Engineer: The target is an SRPBCC family protein from Actinomycetes.

Target sequence: MITVEHVAAYPAAPEAVFAVLADLERHPDWQADVLSAHVDGPVRQDATVTQVRKVMGKRAEITLTVAELVPGERLVLRTAPGTRPGVTQRYTVTADGPGSRVEFRLELDGVPKLAEHLVRAQLGKQVPLLFDRLGALVAAR

Starting binder: SEEEAEEELEKLFNELQEINENADEMSEEEAERKVEEIKRRMARVFPDGEELFIAAVIVRAFV

This is the structural model for those sequences.
């Protein structure tokens, strides 16, 4: 299992930052490779989001489940059971003075050992850029 | 050697990332052809080449 972690700080209040994270249909606004996202009904534990992503110039449909939701504090998204590799995205938002701190953990299960270092290195380069885009979006709101 | 295998895998990972970064500048057919070529090269070099290819692709699917 591979784990990639990132911590970002934002001037915006924790509630404002979490509202952007939890608005799953707005993920295309800050996740560059997500073309669209759809949730049937309210965002809650066990809800599913269906994303269309651009991967290597092609469209791919990916389904994630809300594995945990603690309003204002924690959001966990996970690929459907049996998906290979299994992917978990964990967001924790806390106050940081007048602003906020976001802790992100990306977990991948089922990556071959030979590739683990390369996958970790690639994600370590890309994940910070994702949170820079989130920062720009939150500032505009 | 194990060093040579790791270097070849890194080369193939980098080639896939380049295709992904330049995908908007090529047709879907051209991107698919380039990706398929890399997939075949992985399968030739590595016994678990298909699993390695999926790992390289999935990195882009969740960032």
């Amino acid at each position: 299992m591979i784990t990639v972690e990132h911590v970002a700080a934002y001037p915006a209040a924790p509630e404002a930052v979490f509202a952007v994270l939890a608005d799953l249909e707005r993920h295309p606004d800050w996740q560059a490779d997500v073309l669209s996202a759809h949730v049937d009904g309210p965002v809650r534990q066990d809800a599913t989001v269906t994303q269309v992503r651009k991967v290597m110039g092609k469209r791919a449909e990916i389904t994630l489940t809300v594995a945990e939701l603690v309003p204002g504090e924690r959001l966990v998204l996970r690929t459907a059971p049996g998906t290979r590799p299994g992917v978990t995205q964990r967001y924790t938002v806390t106050a940081d003075g007048p602003g906020s701190r976001v802790e992100f953990r990306l977990e991948l299960d089922g990556v071959p050992k030979l590739a683990e270092h390369l996958v970790r290195a690639q994600l370590g380069k890309q994940v910070p850029l994702l949170f820079d885009r989130l920062g720009a979006l939150v500032a505009a709101r | 050697s194990e060093e040579e295998a790791e270097e070849e895998l890194e080369k193939l990972f980098n080639e896939l990332q380049e295709i992904n970064e330049n995908a908007d500048e090529m047709s879907e057919e051209e991107a698919e052809r380039k990706v398929e070529e890399i997939k075949r090269r992985m399968a030739r070099v590595f016994p678990d080449g298909e699993e390695l290819f999926i790992a390289a692709v999935i990195v882009r699917a969740f960032v």

Analyst: All structures and effects on binding here are computed predictions, not laboratory measurements.

Engineer: What do the binder substitutions F13→L, A55→D and R60→E do?

Analyst: Predicted affinity falls sharply, and the binder cannot be placed reliably. F13 lay against target L118 and V119, and R60 paired with target D33. Possibly E60 repels D33, or D55 brings charge too near the target's nonpolar V111 and V119.

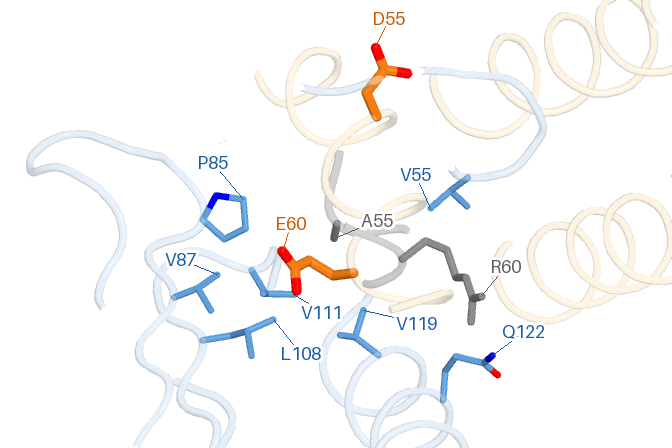
R60→E and A55→D, old side chains gray and new orange, with target residues including V55, V111 and V119 in blue. Here and below, any dashes link polar atoms that lie close in one sampled model; some don't hold up in repeat predictions, and the text doesn't count them.

Engineer: Back on the starting sequence, what about V59→R in helix 3?

Analyst: It is expected to hurt badly, leaving no trustworthy pose. Valine nestled against target V119, Q122 and L123, a largely nonpolar spot that probably cannot accommodate a long, charged side chain.

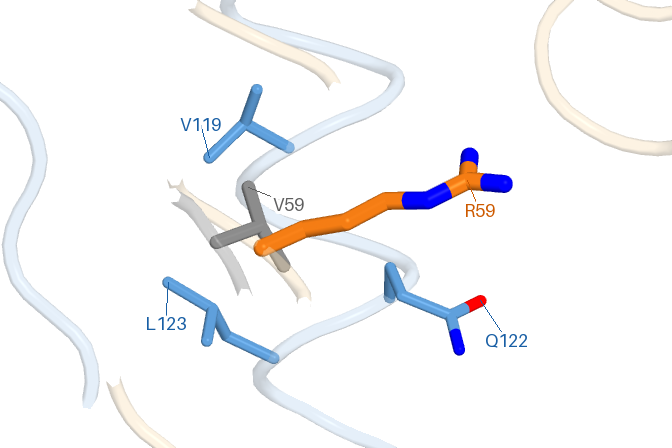
V59→R with target V119, Q122 and L123.

Engineer: And L9→I, F13→M and V63→A?

Analyst: They are predicted to be strongly deleterious, again without a reliable pose. L9 and F13 covered the target helix from L114 to V119, and V63 met target L123 and Q126. Reshaping all three may sacrifice too much packing.

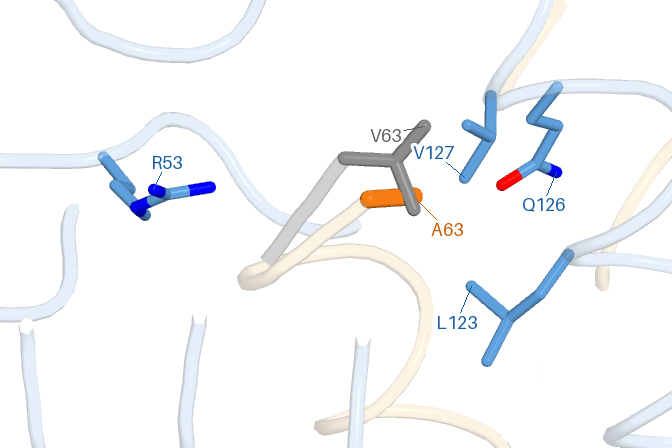
V63→A with target R53, L123 and Q126.

Engineer: How do A5→Q and V63→Q fare?

Analyst: Predicted affinity rises, making this the parent sequence. Q5 reaches target L114, where alanine had no lasting contact. Terminal Q63 still touches target Q126 and adds backbone hydrogen bonds to A32 and R133. Either end could be responsible.

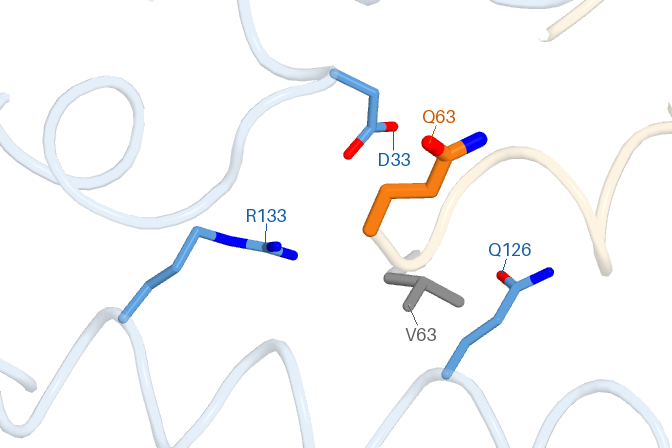
V63→Q, with the old binder overlaid on the new pose, beside target D33, Q126 and R133.

Engineer: What about N20→L in helix 1?

Analyst: It is expected to hurt and is dropped. Asparagine rested on target M56 and hydrogen-bonded to its backbone. Leucine's side chain cannot make that bond and only grazes M56, which likely explains the loss.

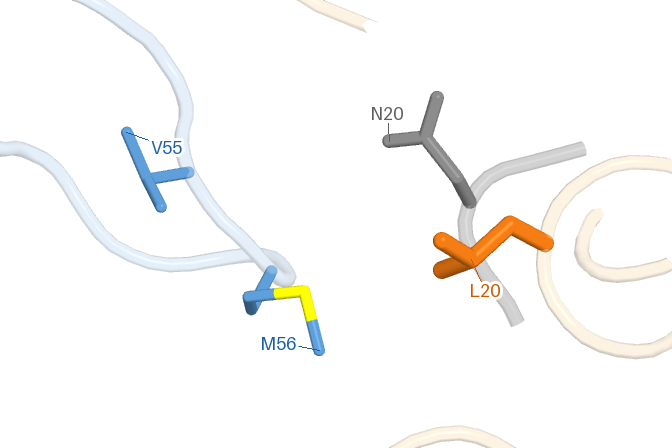
N20→L with target V55 and M56.

Engineer: And F13→R with A56→F?

Analyst: Predicted affinity falls steeply, so the parent sequence stands. F56 gains contact with target A115, L118 and V119, but R13 only brushes L118 and Q122. With binder R60 already bonded to Q122, a second arginine may be poorly accommodated.

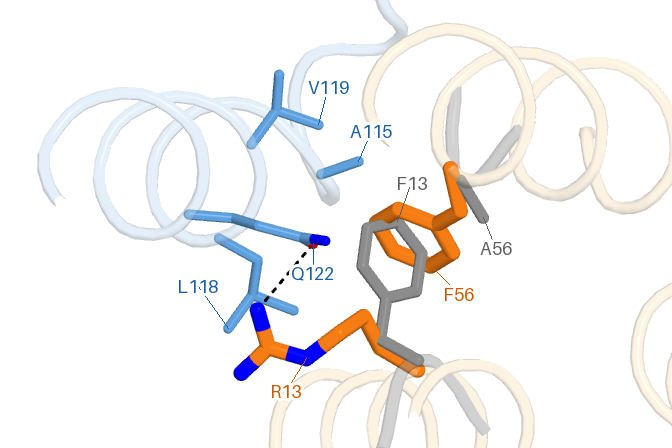
F13→R and A56→F with target A115, L118, V119 and Q122.

Engineer: What happens with A23→L and E28→M?

Analyst: The pair is predicted to be highly deleterious and is discarded. L23 reaches target M56, but E28's salt bridge to target R59 disappears, as does binder N20's hydrogen bond. The added nonpolar contact apparently cannot compensate.

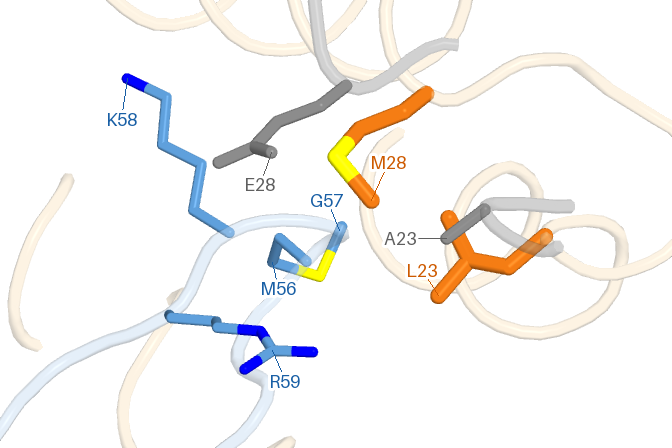
A23→L and E28→M with target M56, G57 and R59.

Engineer: How about A56→F with R60→L?

Analyst: This is expected to help and becomes the parent sequence. F56 meets target L118, where alanine had no steady partner. L60 trades arginine's contacts with target V55 and Q122 for M56. Together they plausibly give helix 3 a better hydrophobic face.

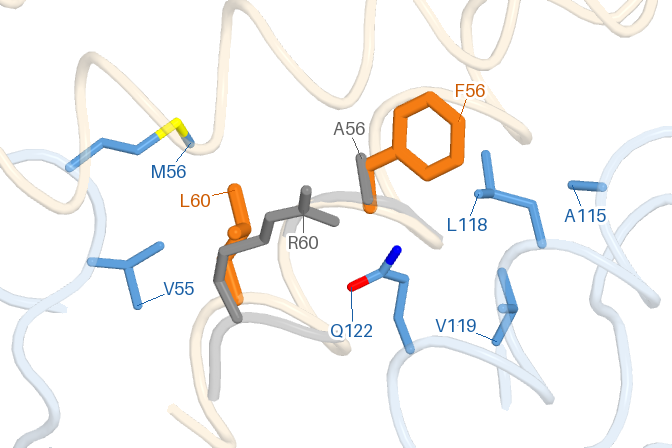
A56→F and R60→L with target M56, L118 and Q122.

Engineer: And L52→I alone?

Analyst: It is predicted to be beneficial and is carried forward. Isoleucine keeps target P112 and A115 and adds L114, suggesting that branching nearer the backbone better fits the start of that target helix.

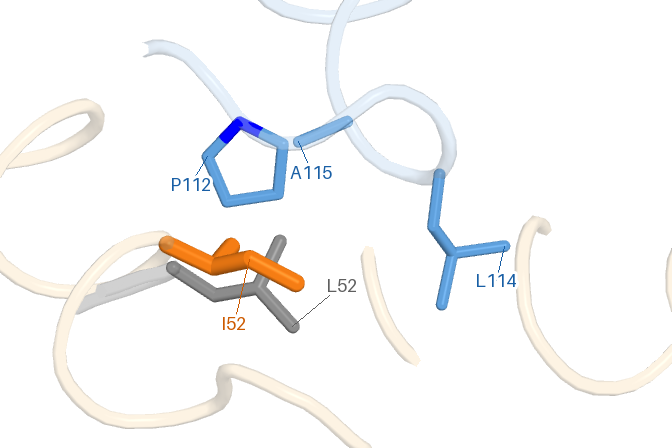
L52→I with target P112, L114 and A115.

Engineer: What do L16→Q and E28→Q do?

Analyst: They are expected to hurt greatly, and neither is kept. Q16 still touches target M56, but its amide probably suits methionine less than leucine does. Q28 loses a faint contact with target G57, and binder E32 loses its salt bridge to target K58.

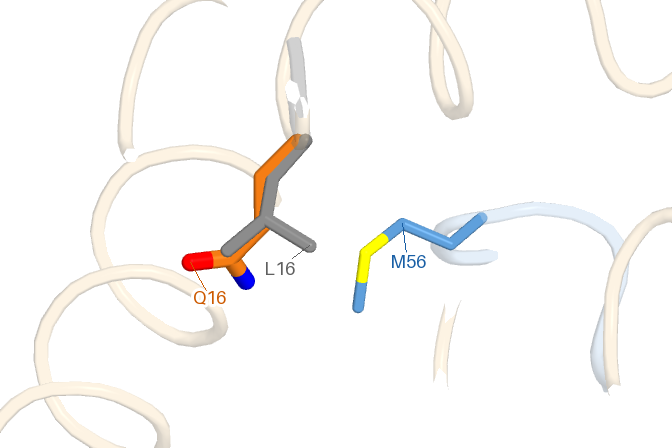
L16→Q with target M56.

Engineer: What about D48→E, E51→D and F56→L?

Analyst: They are predicted to be neutral, so the parent sequence stays. Both acidic residues still touch target P112. L56 largely withdraws from target L118 and V119, perhaps offset by binder L9 gaining target A115 and L118.

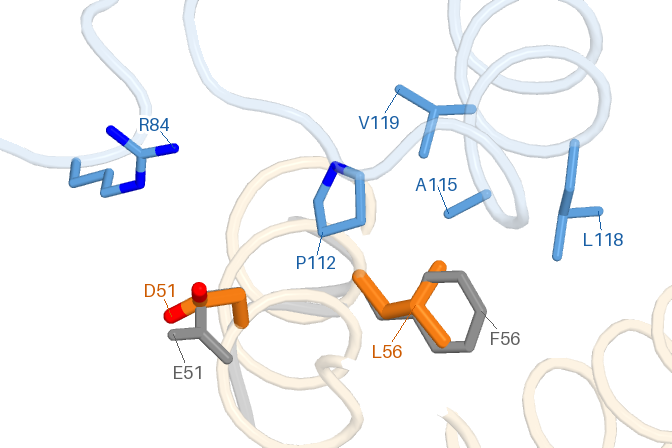
F56→L and E51→D with target P112, L118 and V119.

Engineer: And L9→V, F13→V and L16→I?

Analyst: Predicted affinity falls a long way, and the set is dropped. V9 adds target L118, but V13 loses target Q122 and I16 scarcely reaches M56. Three beta-branched residues may also destabilize helix 1.

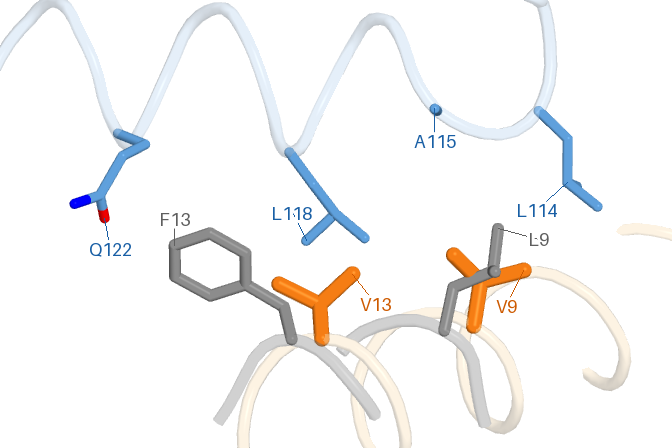
L9→V and F13→V with target L114, L118 and Q122.

Engineer: How does the trial of D24→Y, E32→D and L60→H go?

Analyst: It is predicted to be deleterious and is not kept. D32 still pairs with target K58, and H60 still meets target M56. Tyrosine forfeits the salt bridge to target K54, a plausible cause that this trial does not isolate.

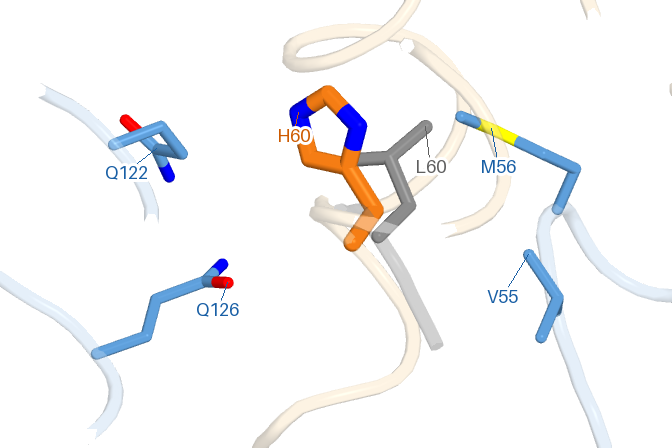
L60→H with target V55, M56 and Q122.

Engineer: What about E6→I, F13→R and A61→S?

Analyst: Predicted affinity rises, and all three join the parent sequence. I6 covers target L114 and L118, where glutamate only skimmed L114. R13 keeps phenylalanine's contact with target Q122, adding hydrogen bonds to it and to the L118 backbone. S61 retains the backbone bond to target R53. R13 may fit now because binder R60 is gone, though other positions differ too.

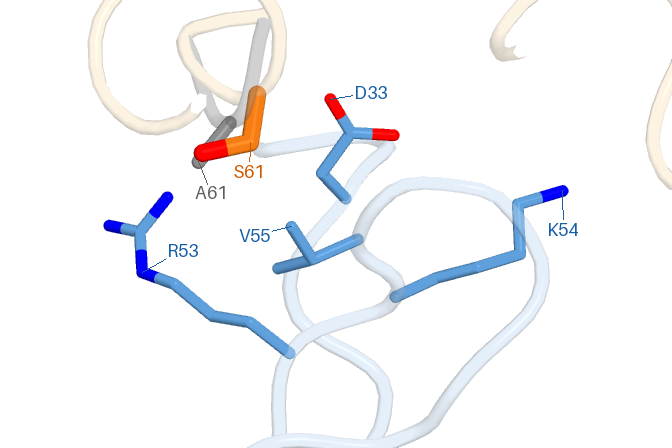
A61→S with target D33, R53 and K54.

Engineer: And A31→R with A55→V?

Analyst: Predicted affinity holds about level, so neither is adopted. R31 bonds to the backbone of target M56, and V55 extends from target V111 to P85 and V119. Losses elsewhere, including binder S61's hydrogen bond, may cancel those gains.

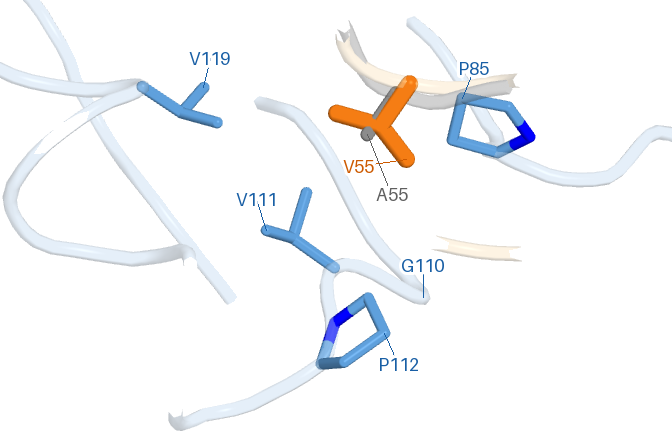
A55→V with target P85, V111 and V119.

Engineer: What do I19→V and N20→K do?

Analyst: They are predicted to be neutral, leaving the parent sequence unchanged. V19 gains target M56, while K20 exchanges the bond to M56's backbone for a salt bridge with target D33. One polar contact may stand in for another.

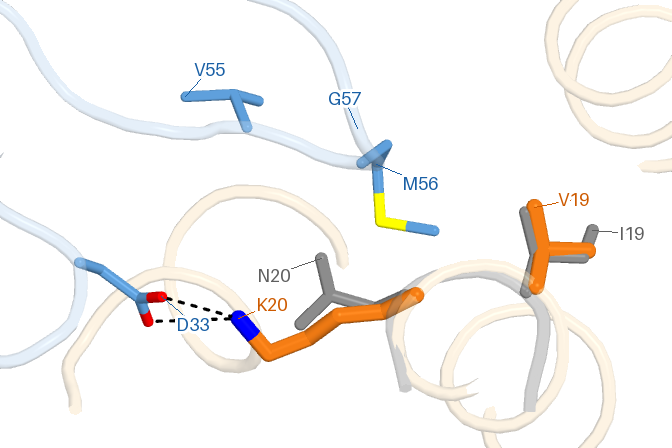
I19→V and N20→K with target D33 and M56.

Engineer: And A55→V by itself?

Analyst: It is expected to make little difference and is left out. Valine again adds target P85 and V119, but binder V59 loses V119, so the packing may simply be redistributed.

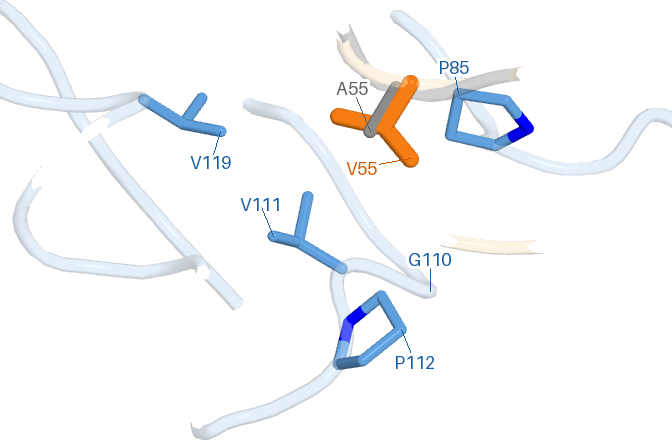
A55→V beside target P85, V111, P112 and V119.

Engineer: Which design is best overall?

Analyst: The one carrying A5→Q, E6→I, F13→R, L52→I, A56→F, R60→L, A61→S and V63→Q. Its predicted binding is far better than the start's, with a confidently modelled interface.

Final binder: SEEEQIEELEKLRNELQEINENADEMSEEEAERKVEEIKRRMARVFPDGEEIFIAFVIVLSFQ

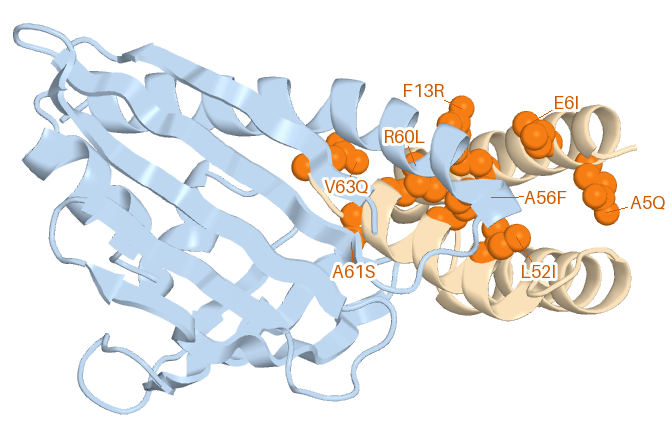
The final complex, target pale blue and binder pale orange, with side chains that differ from the start as orange spheres.

Engineer: What does this target want from a binder?

Analyst: The predictions favor hydrophobic cover along the target helix from L114 to L130, supplied by binder I6, L9, I52, F56, V59 and F62. Target M56 takes nonpolar neighbors too, namely binder V35, V57 and L60. Polar contacts complete the favored design: binder R13 bonds to target Q122, N20 to the M56 backbone, and acidic D24 and E32 pair with target K54 and K58. Binder positions 61 and 63 bond through their backbones, and 55 accepts alanine or valine.

Single substitutions argue against arginine at binder position 59 and leucine at 20. Less certainly, grouped ones argue against acids at 55 and 60, glutamine at 16, tyrosine at 24, losing the acid at 28, arginines at both 13 and 60, and beta-branching at 9, 13 and 16 together.